# Minibinder design against a Verrucomicrobiaceae host attachment protein

Target: MKTVPPVIIAADRGKLVAFRTTENGSLQKIDAVNFKEGTQKVSEMVTDQSGAFPVSGSTGTAAYESLPMLAELEVRSFRSIREKIVEILANEKPGSWGFAAPSEINNAVLGDLDNRHIDRIRTNLKLDLVNSTPAAILRAFQQDRDN

Starting minibinder: SEARRELDELLREYARRSERARRRAERYREFLRENGDELSVLAAAYLVAREWEAEFGGGVDHRPYRRRFEAARAQ

Folding the sequences together gives this model.
Amino acid sequence: MKTVPPVIIAADRGKLVAFRTTENGSLQKIDAVNFKEGTQKVSEMVTDQSGAFPVSGSTGTAAYESLPMLAELEVRSFRSIREKIVEILANEKPGSWGFAAPSEINNAVLGDLDNRHIDRIRTNLKLDLVNSTPAAILRAFQQDRDN
Amino acid sequence: SEARRELDELLREYARRSERARRRAERYREFLRENGDELSVLAAAYLVAREWEAEFGGGVDHRPYRRRFEAARAQ
């Protein structure tokens, strides 16, 4: 059985969760953050669906986002995820860590992360695990090995 | 413009990668027909480069495109 990293961080555009592994092999949650604005814009902008977005509040009609506004929101979202990762790693000081995020988010977040953190990634999964149970997250990091 | 010419080349190469990429490239072109200022062009280049890198595992690095977009955005 492959050794699970002492710290595991899972993220998507809307959420980040972080865990410490215990000596008995379970996960103890050490942080959780929500990023409401990060989840709604990109897929609606360039999908085959209509370009309308939900309007904030209780009323109906959504407004289109401009490409520069969409790009800026995404840059800010990835910076926020990256900053939270650095904060968690600075607090936990693990010898290695594991990361999970959907492919586009994974690449964008790690692409600008300091190499000292990148070099310590033991396992990187291009999966959205933020809503998975701790047991499912643990198994995903155990199963990444070619078992 | 130079930025637009670079974007058109990027979109052409992206569109060759799959049917899905071809449809996404056309949607960027459609959007830019009405919103084709330089900042929008640079934003599109960044978004396309990021999608390409994530979808096909390499062949493009999104980071120079992000930096150009951010530099233009800050002005």
């Amino acid at each position: 059985m492959k050794t699970v990293p002492p710290v595991i961080i899972a993220a998507d555009r809307g959420k980040l969760v972080a865990f410490r592994t215990t000596e008995n092999g379970s996960l103890q949650k050490i942080d959780a953050v929500n990023f409401k604005e990060g989840t709604q814009k990109v897929s609606e902008m360039v999908t085959d669906q209509s370009g309308a977005f939900p309007v904030s509040g209780s009323t109906g009609t959504a407004a289109y986002e401009s490409l520069p506004m969409l790009a800026e929101l995404e840059v800010r979202s990835f910076r926020s995820i990256r900053e939270k990762i650095v904060e968690i790693l600075a607090n936990e000081k693990p010898g290695s860590w594991g990361f999970a995020a959907p492919s586009e988010i994974n690449n964008a977040v790690l692409g600008d992360l300091d190499n000292r953190h990148i070099d310590r990634i033991r396992t990187n999964l291009k999966l959205d695990l933020v809503n998975s149970t701790p047991a499912a997250i643990l198994r995903a990091f155990q199963q990444d090995r070619d078992n | 413009s130079e930025a637009r010419r670079e974007l058109d080349e990027l979109l052409r190469e992206y569109a060759r990668r799959s049917e899905r990429a071809r449809r996404r490239a056309e949607r960027y072109r459609e959007f830019l027909r009405e919103n084709g200022d330089e900042l929008s062009v640079l934003a599109a280049a960044y978004l396309v480069a990021r999608e390409w890198e994530a979808e096909f595992g390499g062949g493009v690095d999104h980071r120079p495109y992000r930096r150009r977009f951010e530099a233009a955005r800050a002005q």

All structures and binding changes here are computed predictions, with no measurement to confirm them.

## Step 1: R50E/F69L

R50E/F69L is predicted to be very harmful. In the starting design, binder Arg50 (helix 3) forms a salt bridge with target Glu74, while binder Phe69 (helix 4) covers target Pro68, Ala71 and Glu72. The variant cannot be placed reliably, so any reason is an inference: glutamate would repel Glu74, and leucine would cover less surface.

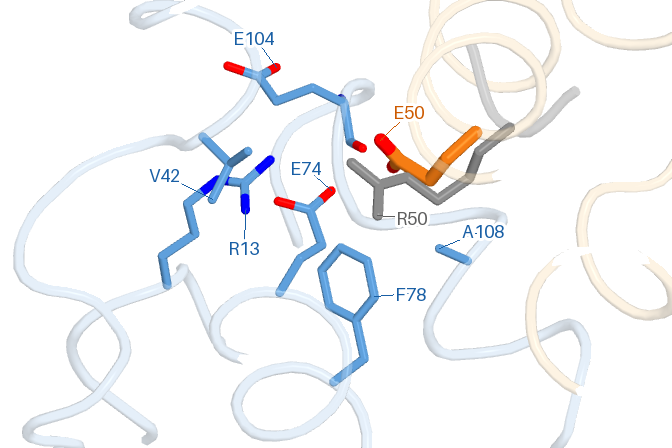
R50E near target Glu74, Phe78 and Ala108, with the old side chain gray, the new one orange and target residues blue. These views use one predicted model apiece and draw its polar contacts as dashes; the text goes by what most predictions agree on, which may be fewer bonds.

## Step 2: R24H/L32Y

This pair is computed to be strongly unfavorable. On the binder's helix 2, Arg24 has no lasting contact, whereas Leu32 rests against target Leu67. No dependable complex emerges. Tyrosine may be too bulky beside Leu67, though the histidine could also contribute.

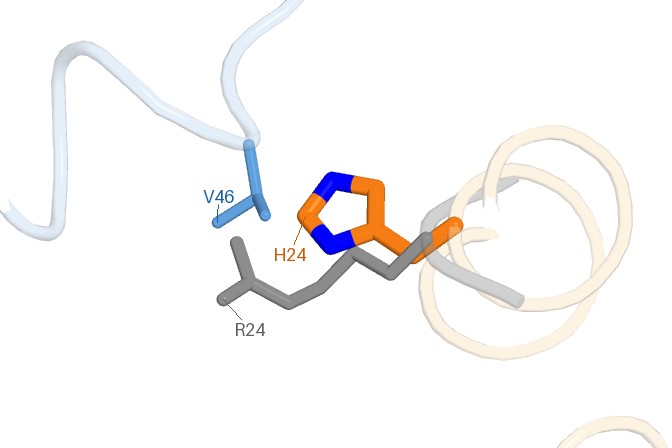
R24H near target Val46, overlaid on the earlier pose.

## Step 3: R24M/A43V

The prediction for R24M/A43V is unfavorable. Binder Met24 reaches target Thr47, and Val43 (helix 3) adds target Ala71 to the alanine's contacts with Leu67 and Pro68. However, the binder shifts: its Tyr28 and Leu32 leave Leu67, and its Ser40 leaves Pro68. The branched valine may wedge a close fit apart.

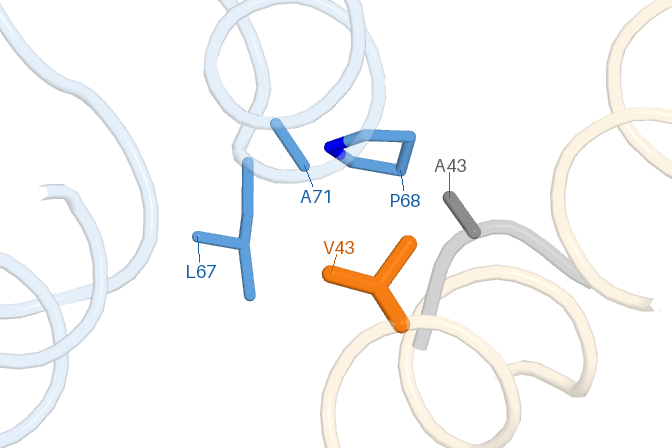
A43V with target Leu67, Pro68 and Ala71.

## Step 4: L32N/Y46D/L47R

Together these substitutions are predicted to be severely harmful. Binder Leu32 meets target Leu67, and on helix 3, binder Tyr46 lies over target Ala71 and Val75, with Leu47 also against Ala71. The variant has no trustworthy binding position, plausibly because polar and charged groups shed water at a cost that this nonpolar patch cannot repay.

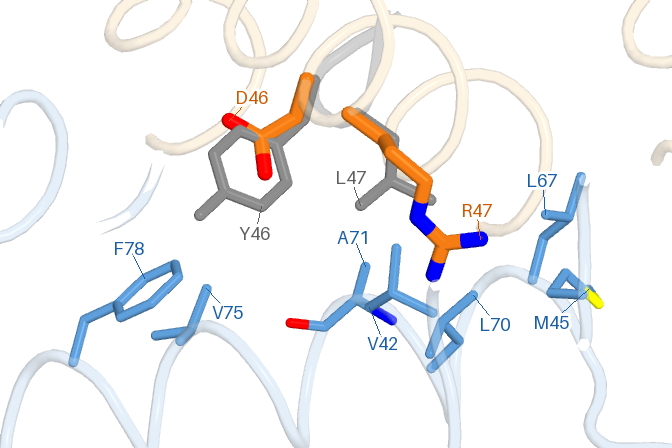
L47R and Y46D near target Leu70, Ala71 and Val75, overlaid on the earlier pose.

## Step 5: Y46R/E53Q/E70D

Y46R/E53Q/E70D is computed to be highly unfavorable, and its placement is uncertain. Arginine removes the binder's ring over target Ala71 and Val75. Binder Glu53 only grazes target Asn107, but Glu70 (helix 4) pairs with target Arg79, which a shorter aspartate might not reach.

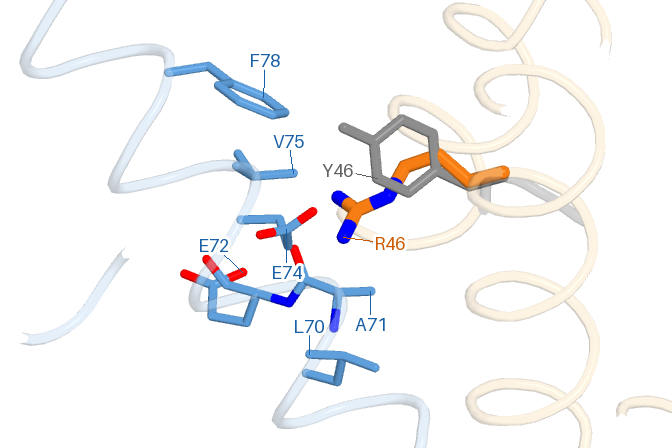
Y46R near target Ala71, Glu74 and Val75, overlaid on the earlier pose.

## Step 6: S40T/L47Q

A large harmful effect is predicted for S40T/L47Q, with no convincing complex. Binder Ser40 (helix 3) sits against target Pro68, where threonine's extra methyl might crowd it. Glutamine at binder position 47 would bring a polar amide to target Ala71, which offers no side-chain hydrogen bond.

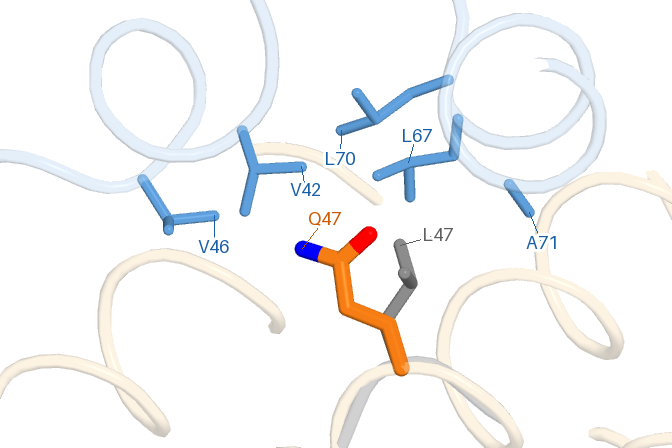
L47Q near target Leu67, Leu70 and Ala71, overlaid on the earlier pose.

## Step 7: E53D/H62Y

E53D/H62Y is computed to be favorable and becomes the current lead. Binder Asp53 brushes target Asn107 as the glutamate did, and Tyr62 (helix 4) takes over the histidine's contact with target Ala108. A larger ring may cover that alanine better, but the contacts do not explain the gain or show which substitution supplies it.

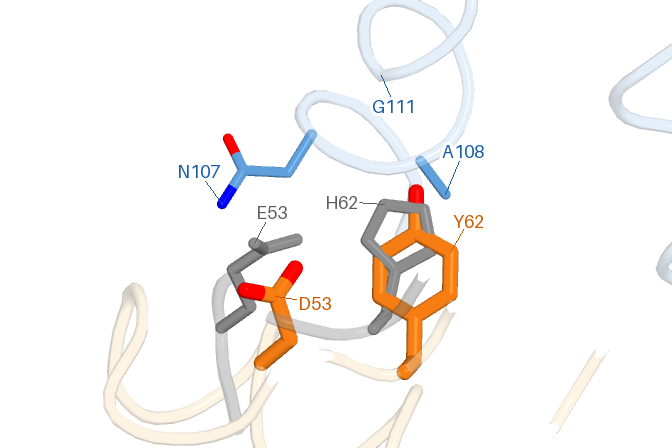
H62Y and E53D beside target Asn107, Ala108 and Gly111.

## Step 8: Y28L/S40M/F69Q

Against the new lead, this trio is predicted to be very harmful. Binder Tyr28 (helix 2) contacts target Phe53 and Leu67, while leucine only skims Leu67. Binder Met40 trades target Pro68 for Glu65 and Leu67, and Gln69 keeps only target Ala71. Binder Leu32 and Leu39 also lose their partners, suggesting that the nonpolar fit around Leu67 and Pro68 has loosened.

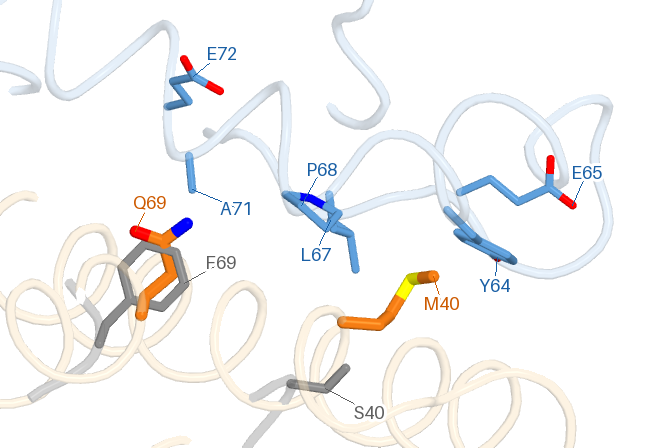
S40M and F69Q around target Glu65, Leu67, Pro68 and Ala71.

## Step 9: F31Q/Y46R/R50I

These substitutions are computed to be strongly unfavorable. Binder Gln31 (helix 2) keeps target Leu67 but loses Phe53. Binder Arg46 turns the tyrosine's hydrogen bond with target Glu74 into a salt bridge, yet gives up Ala71. Binder Ile50 can keep neither the arginine's salt bridge to Glu74 nor its hydrogen bond to the backbone of target Glu104. Moving the positive charge apparently cannot offset these losses.

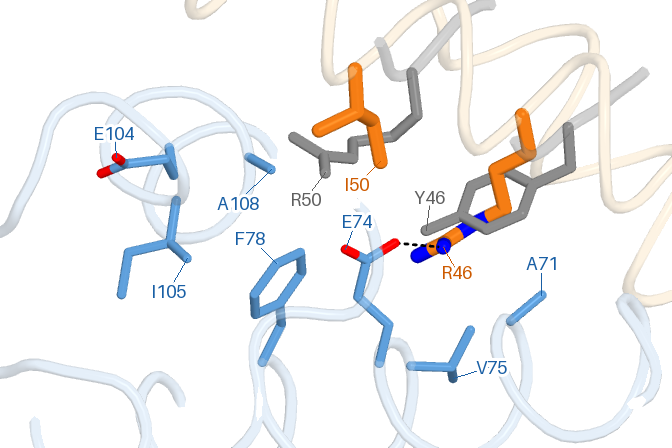
R50I and Y46R near target Ala71, Glu74, Phe78 and Glu104.

## Step 10: A49S/R73L

A49S/R73L is predicted to be harmless, with no clear benefit, so the lead stays. Binder position 49 (helix 3) makes no consistent contact either way. Binder Leu73 (helix 4) still touches target Glu72 but lacks the arginine's salt bridge, which therefore seems dispensable.

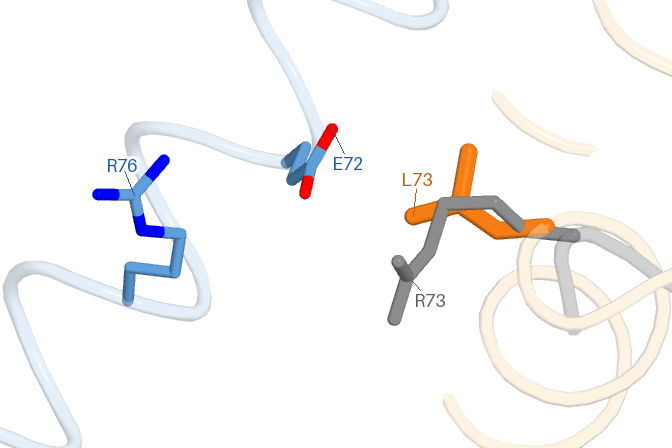
R73L near target Glu72 and Arg76.

## Step 11: L32I/A54V/Y62F

Predicted binding is essentially unchanged with L32I/A54V/Y62F, which is not kept. Binder Ile32 loses target Leu67, Val54 (helix 3) stays against target Glu104 like the alanine, and Phe62 touches target Asn107 as well as Ala108. The tyrosine hydroxyl looks unnecessary, although gains and losses could be cancelling.

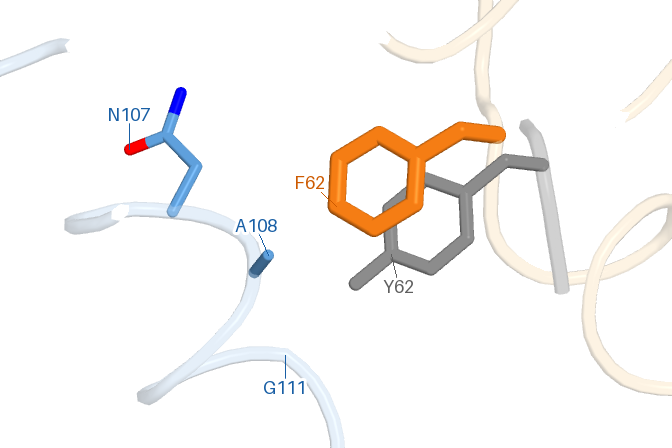
Y62F with target Asn107, Ala108 and Gly111.

## Step 12: F31M/G36P

This pair is predicted to be harmless and leaves the lead in place. Binder Met31 preserves the phenylalanine's contacts with target Phe53 and Leu67, suggesting that a nonpolar chain can serve without a ring. Binder position 36 lies in a loop and does not engage the target as glycine or proline.

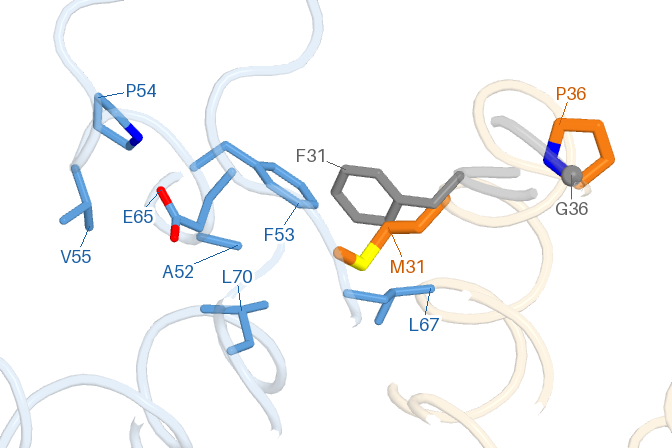
F31M and G36P, with target Phe53, Leu67 and Leu70.

## Step 13: L39M/Y46R/Y62W

L39M/Y46R/Y62W is computed to be highly unfavorable and yields no reliable arrangement. In the lead, binder Leu39 (helix 3) meets target Pro68, and Tyr62 meets target Ala108, where tryptophan could be oversized. Y46R has now accompanied large predicted losses with different partners, making it the main suspect, though it is never tested alone.

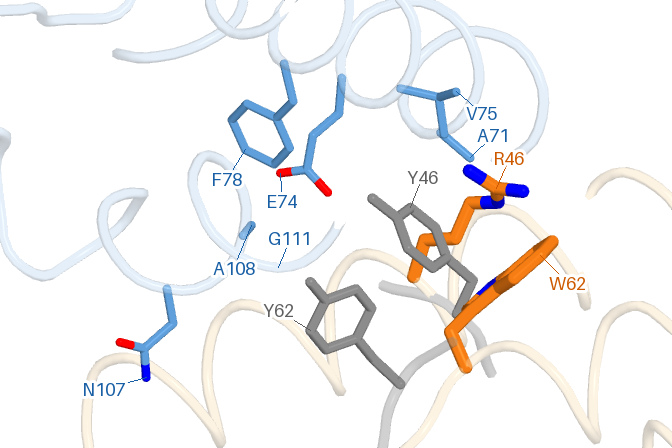
Y46R and Y62W near target Ala71, Glu74, Val75 and Ala108, overlaid on the earlier pose.

## Step 14: R20A/Y28L/A43E

The predicted effect is severely harmful, and the binder's position cannot be trusted. Alanine removes the salt bridge from binder Arg20 (helix 2) to target Asp48, and Y28L takes a ring away from target Phe53 and Leu67. A43E would push a charge against target Leu67 and Pro68, where even valine may have been too large.

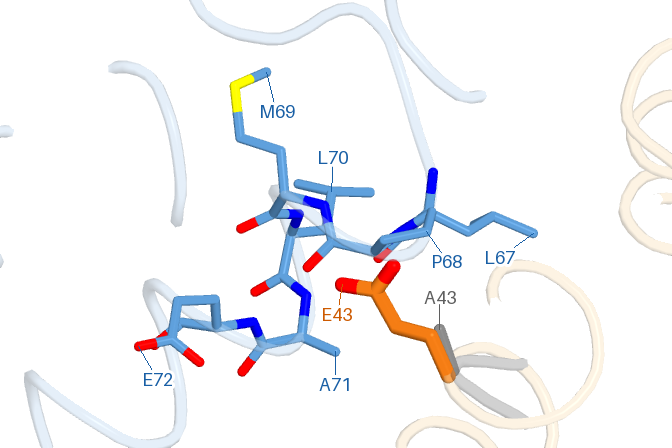
A43E near target Leu67, Pro68 and Ala71, overlaid on the earlier pose.

## Step 15: Y28F/F31L/E51R

Y28F/F31L/E51R is predicted to be helpful and becomes the current lead. Binder Phe28 and Leu31 both keep target Leu67 and let go of Phe53, with Phe28 reaching target Thr47. On helix 3, binder Glu51 merely grazed target Val46, whereas Arg51 hydrogen-bonds to Thr47 and forms a salt bridge with target Glu74.

Elsewhere, binder Arg24 pairs with target Glu104, binder Ser40 and Ala44 settle against Leu67, and binder Arg50 moves away from the like charge of target Arg13. The charge reversal suits this acidic region, but the credit belongs to the set.

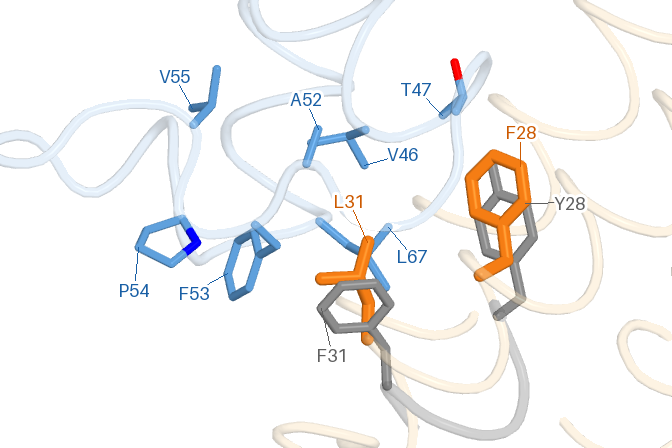
F31L and Y28F around target Thr47, Phe53 and Leu67.

## Step 16: R24Q/R27E/A54Q

Relative to that lead, these substitutions are computed to be strongly unfavorable. Binder Gln24 loses the arginine's salt bridges to target Asp48 and Glu104, and Glu27 (helix 2) loses the hydrogen bond to the backbone of target Gln49. Binder Gln54 remains against Glu104. Stripping positive charge from helix 2, which faces acidic residues, is the likeliest cause.

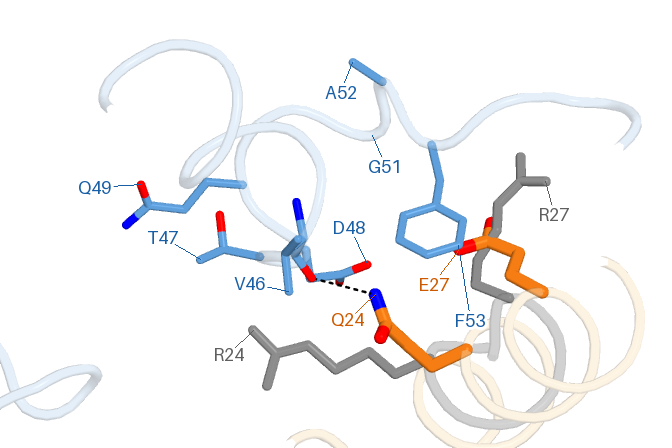
R27E and R24Q near target Thr47, Asp48 and Gln49.

## Step 17: L32I/L47Y/F69Y

This combination is predicted to be very harmful. Binder Ile32 retains target Leu67, and Tyr69 keeps the phenylalanine's contacts while adding a hydrogen bond to the backbone of target Pro68. Binder Tyr47, however, loses the leucine's close fit with target Leu70 and Ala71, and binder Ser40 and Ala44 leave Leu67. A poorly fitting ring at 47 may outweigh the new bond.

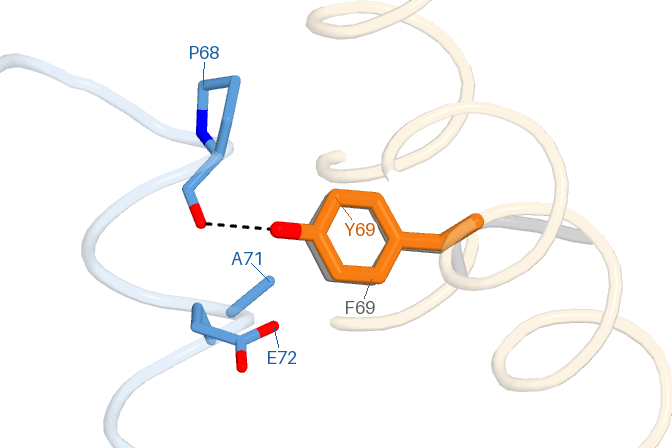
F69Y with target Pro68, Ala71 and Glu72.

## Step 18: E34G/R66E

E34G/R66E is computed to be highly unfavorable, with no credible bound arrangement. Binder Arg66 (helix 4) lies against target Val75 and pairs with target Asp112, which glutamate would repel, even though target Arg82 is nearby. Binder Glu34 has no regular partner, but glycine could destabilize helix 2.

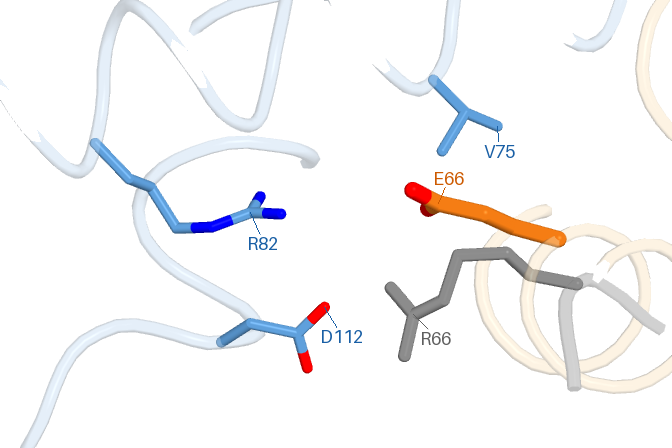
R66E near target Val75, Arg82 and Asp112.

## Step 19: R51E/D53E/Y62H

Restoring these starting residues is predicted to be very harmful. Binder Glu51 loses the arginine's bonds to target Thr47 and Glu74, and Glu53 loses the hydrogen bond that Asp53 makes to target Asn107 in the current lead. Binder His62 still touches target Ala108, but the whole binder shifts. This supports Arg51, Asp53 and Tyr62 as a group.

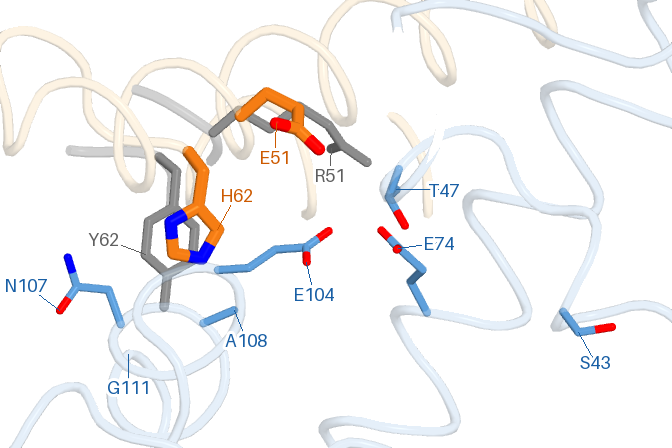
R51E and Y62H near target Thr47, Glu74, Asn107 and Ala108.

## The final design

The best design overall carries Y28F/F31L/E51R/E53D/H62Y, from steps 7 and 15. Its interface is modelled with confidence, and its predicted binding is far better than the starting design's.

Final minibinder: SEARRELDELLREYARRSERARRRAERFRELLRENGDELSVLAAAYLVARRWDAEFGGGVDYRPYRRRFEAARAQ

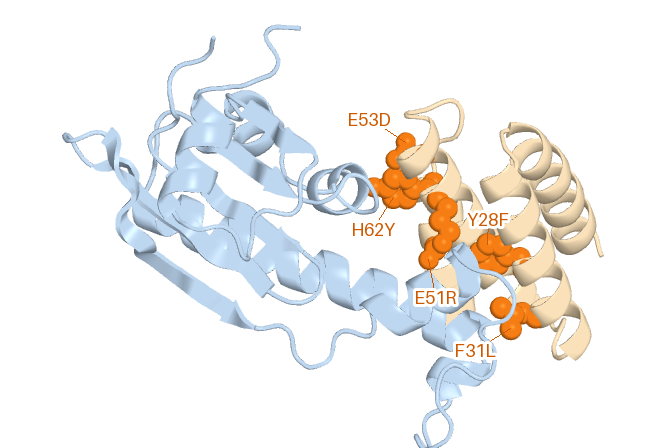
The final complex, with the target pale blue, the binder pale orange and the substituted side chains as orange spheres.

## What this target wants from a binder

Because substitutions came in groups, these preferences are inferences. The predictions favor close nonpolar coverage of target Leu67, Pro68, Leu70, Ala71 and Val75. On the binder, that means rings at 28, 46 and 69, leucine at 39 and 47, and small residues at 40 and 43. Position 31 accepts phenylalanine, methionine or leucine, and 32 leucine or perhaps isoleucine.

Around that patch, the predictions favor binder arginines: 20 and 24 for target Asp48, 24 and 50 for Glu104, 50 and 51 for Glu74, 66 for Asp112, and 27 for the Gln49 backbone. Binder Glu70 complements target Arg79, Asp53 suits target Asn107, and tyrosine or phenylalanine at 62 covers target Ala108. Binder positions 36, 49 and 73 appear tolerant.

The predictions argue against charged replacements at binder positions 43, 46 and 47, extra bulk at 40, 43 or 47, and glutamate in place of the interface arginines. An added salt bridge or hydrogen bond is not expected to compensate when the nonpolar fit is lost.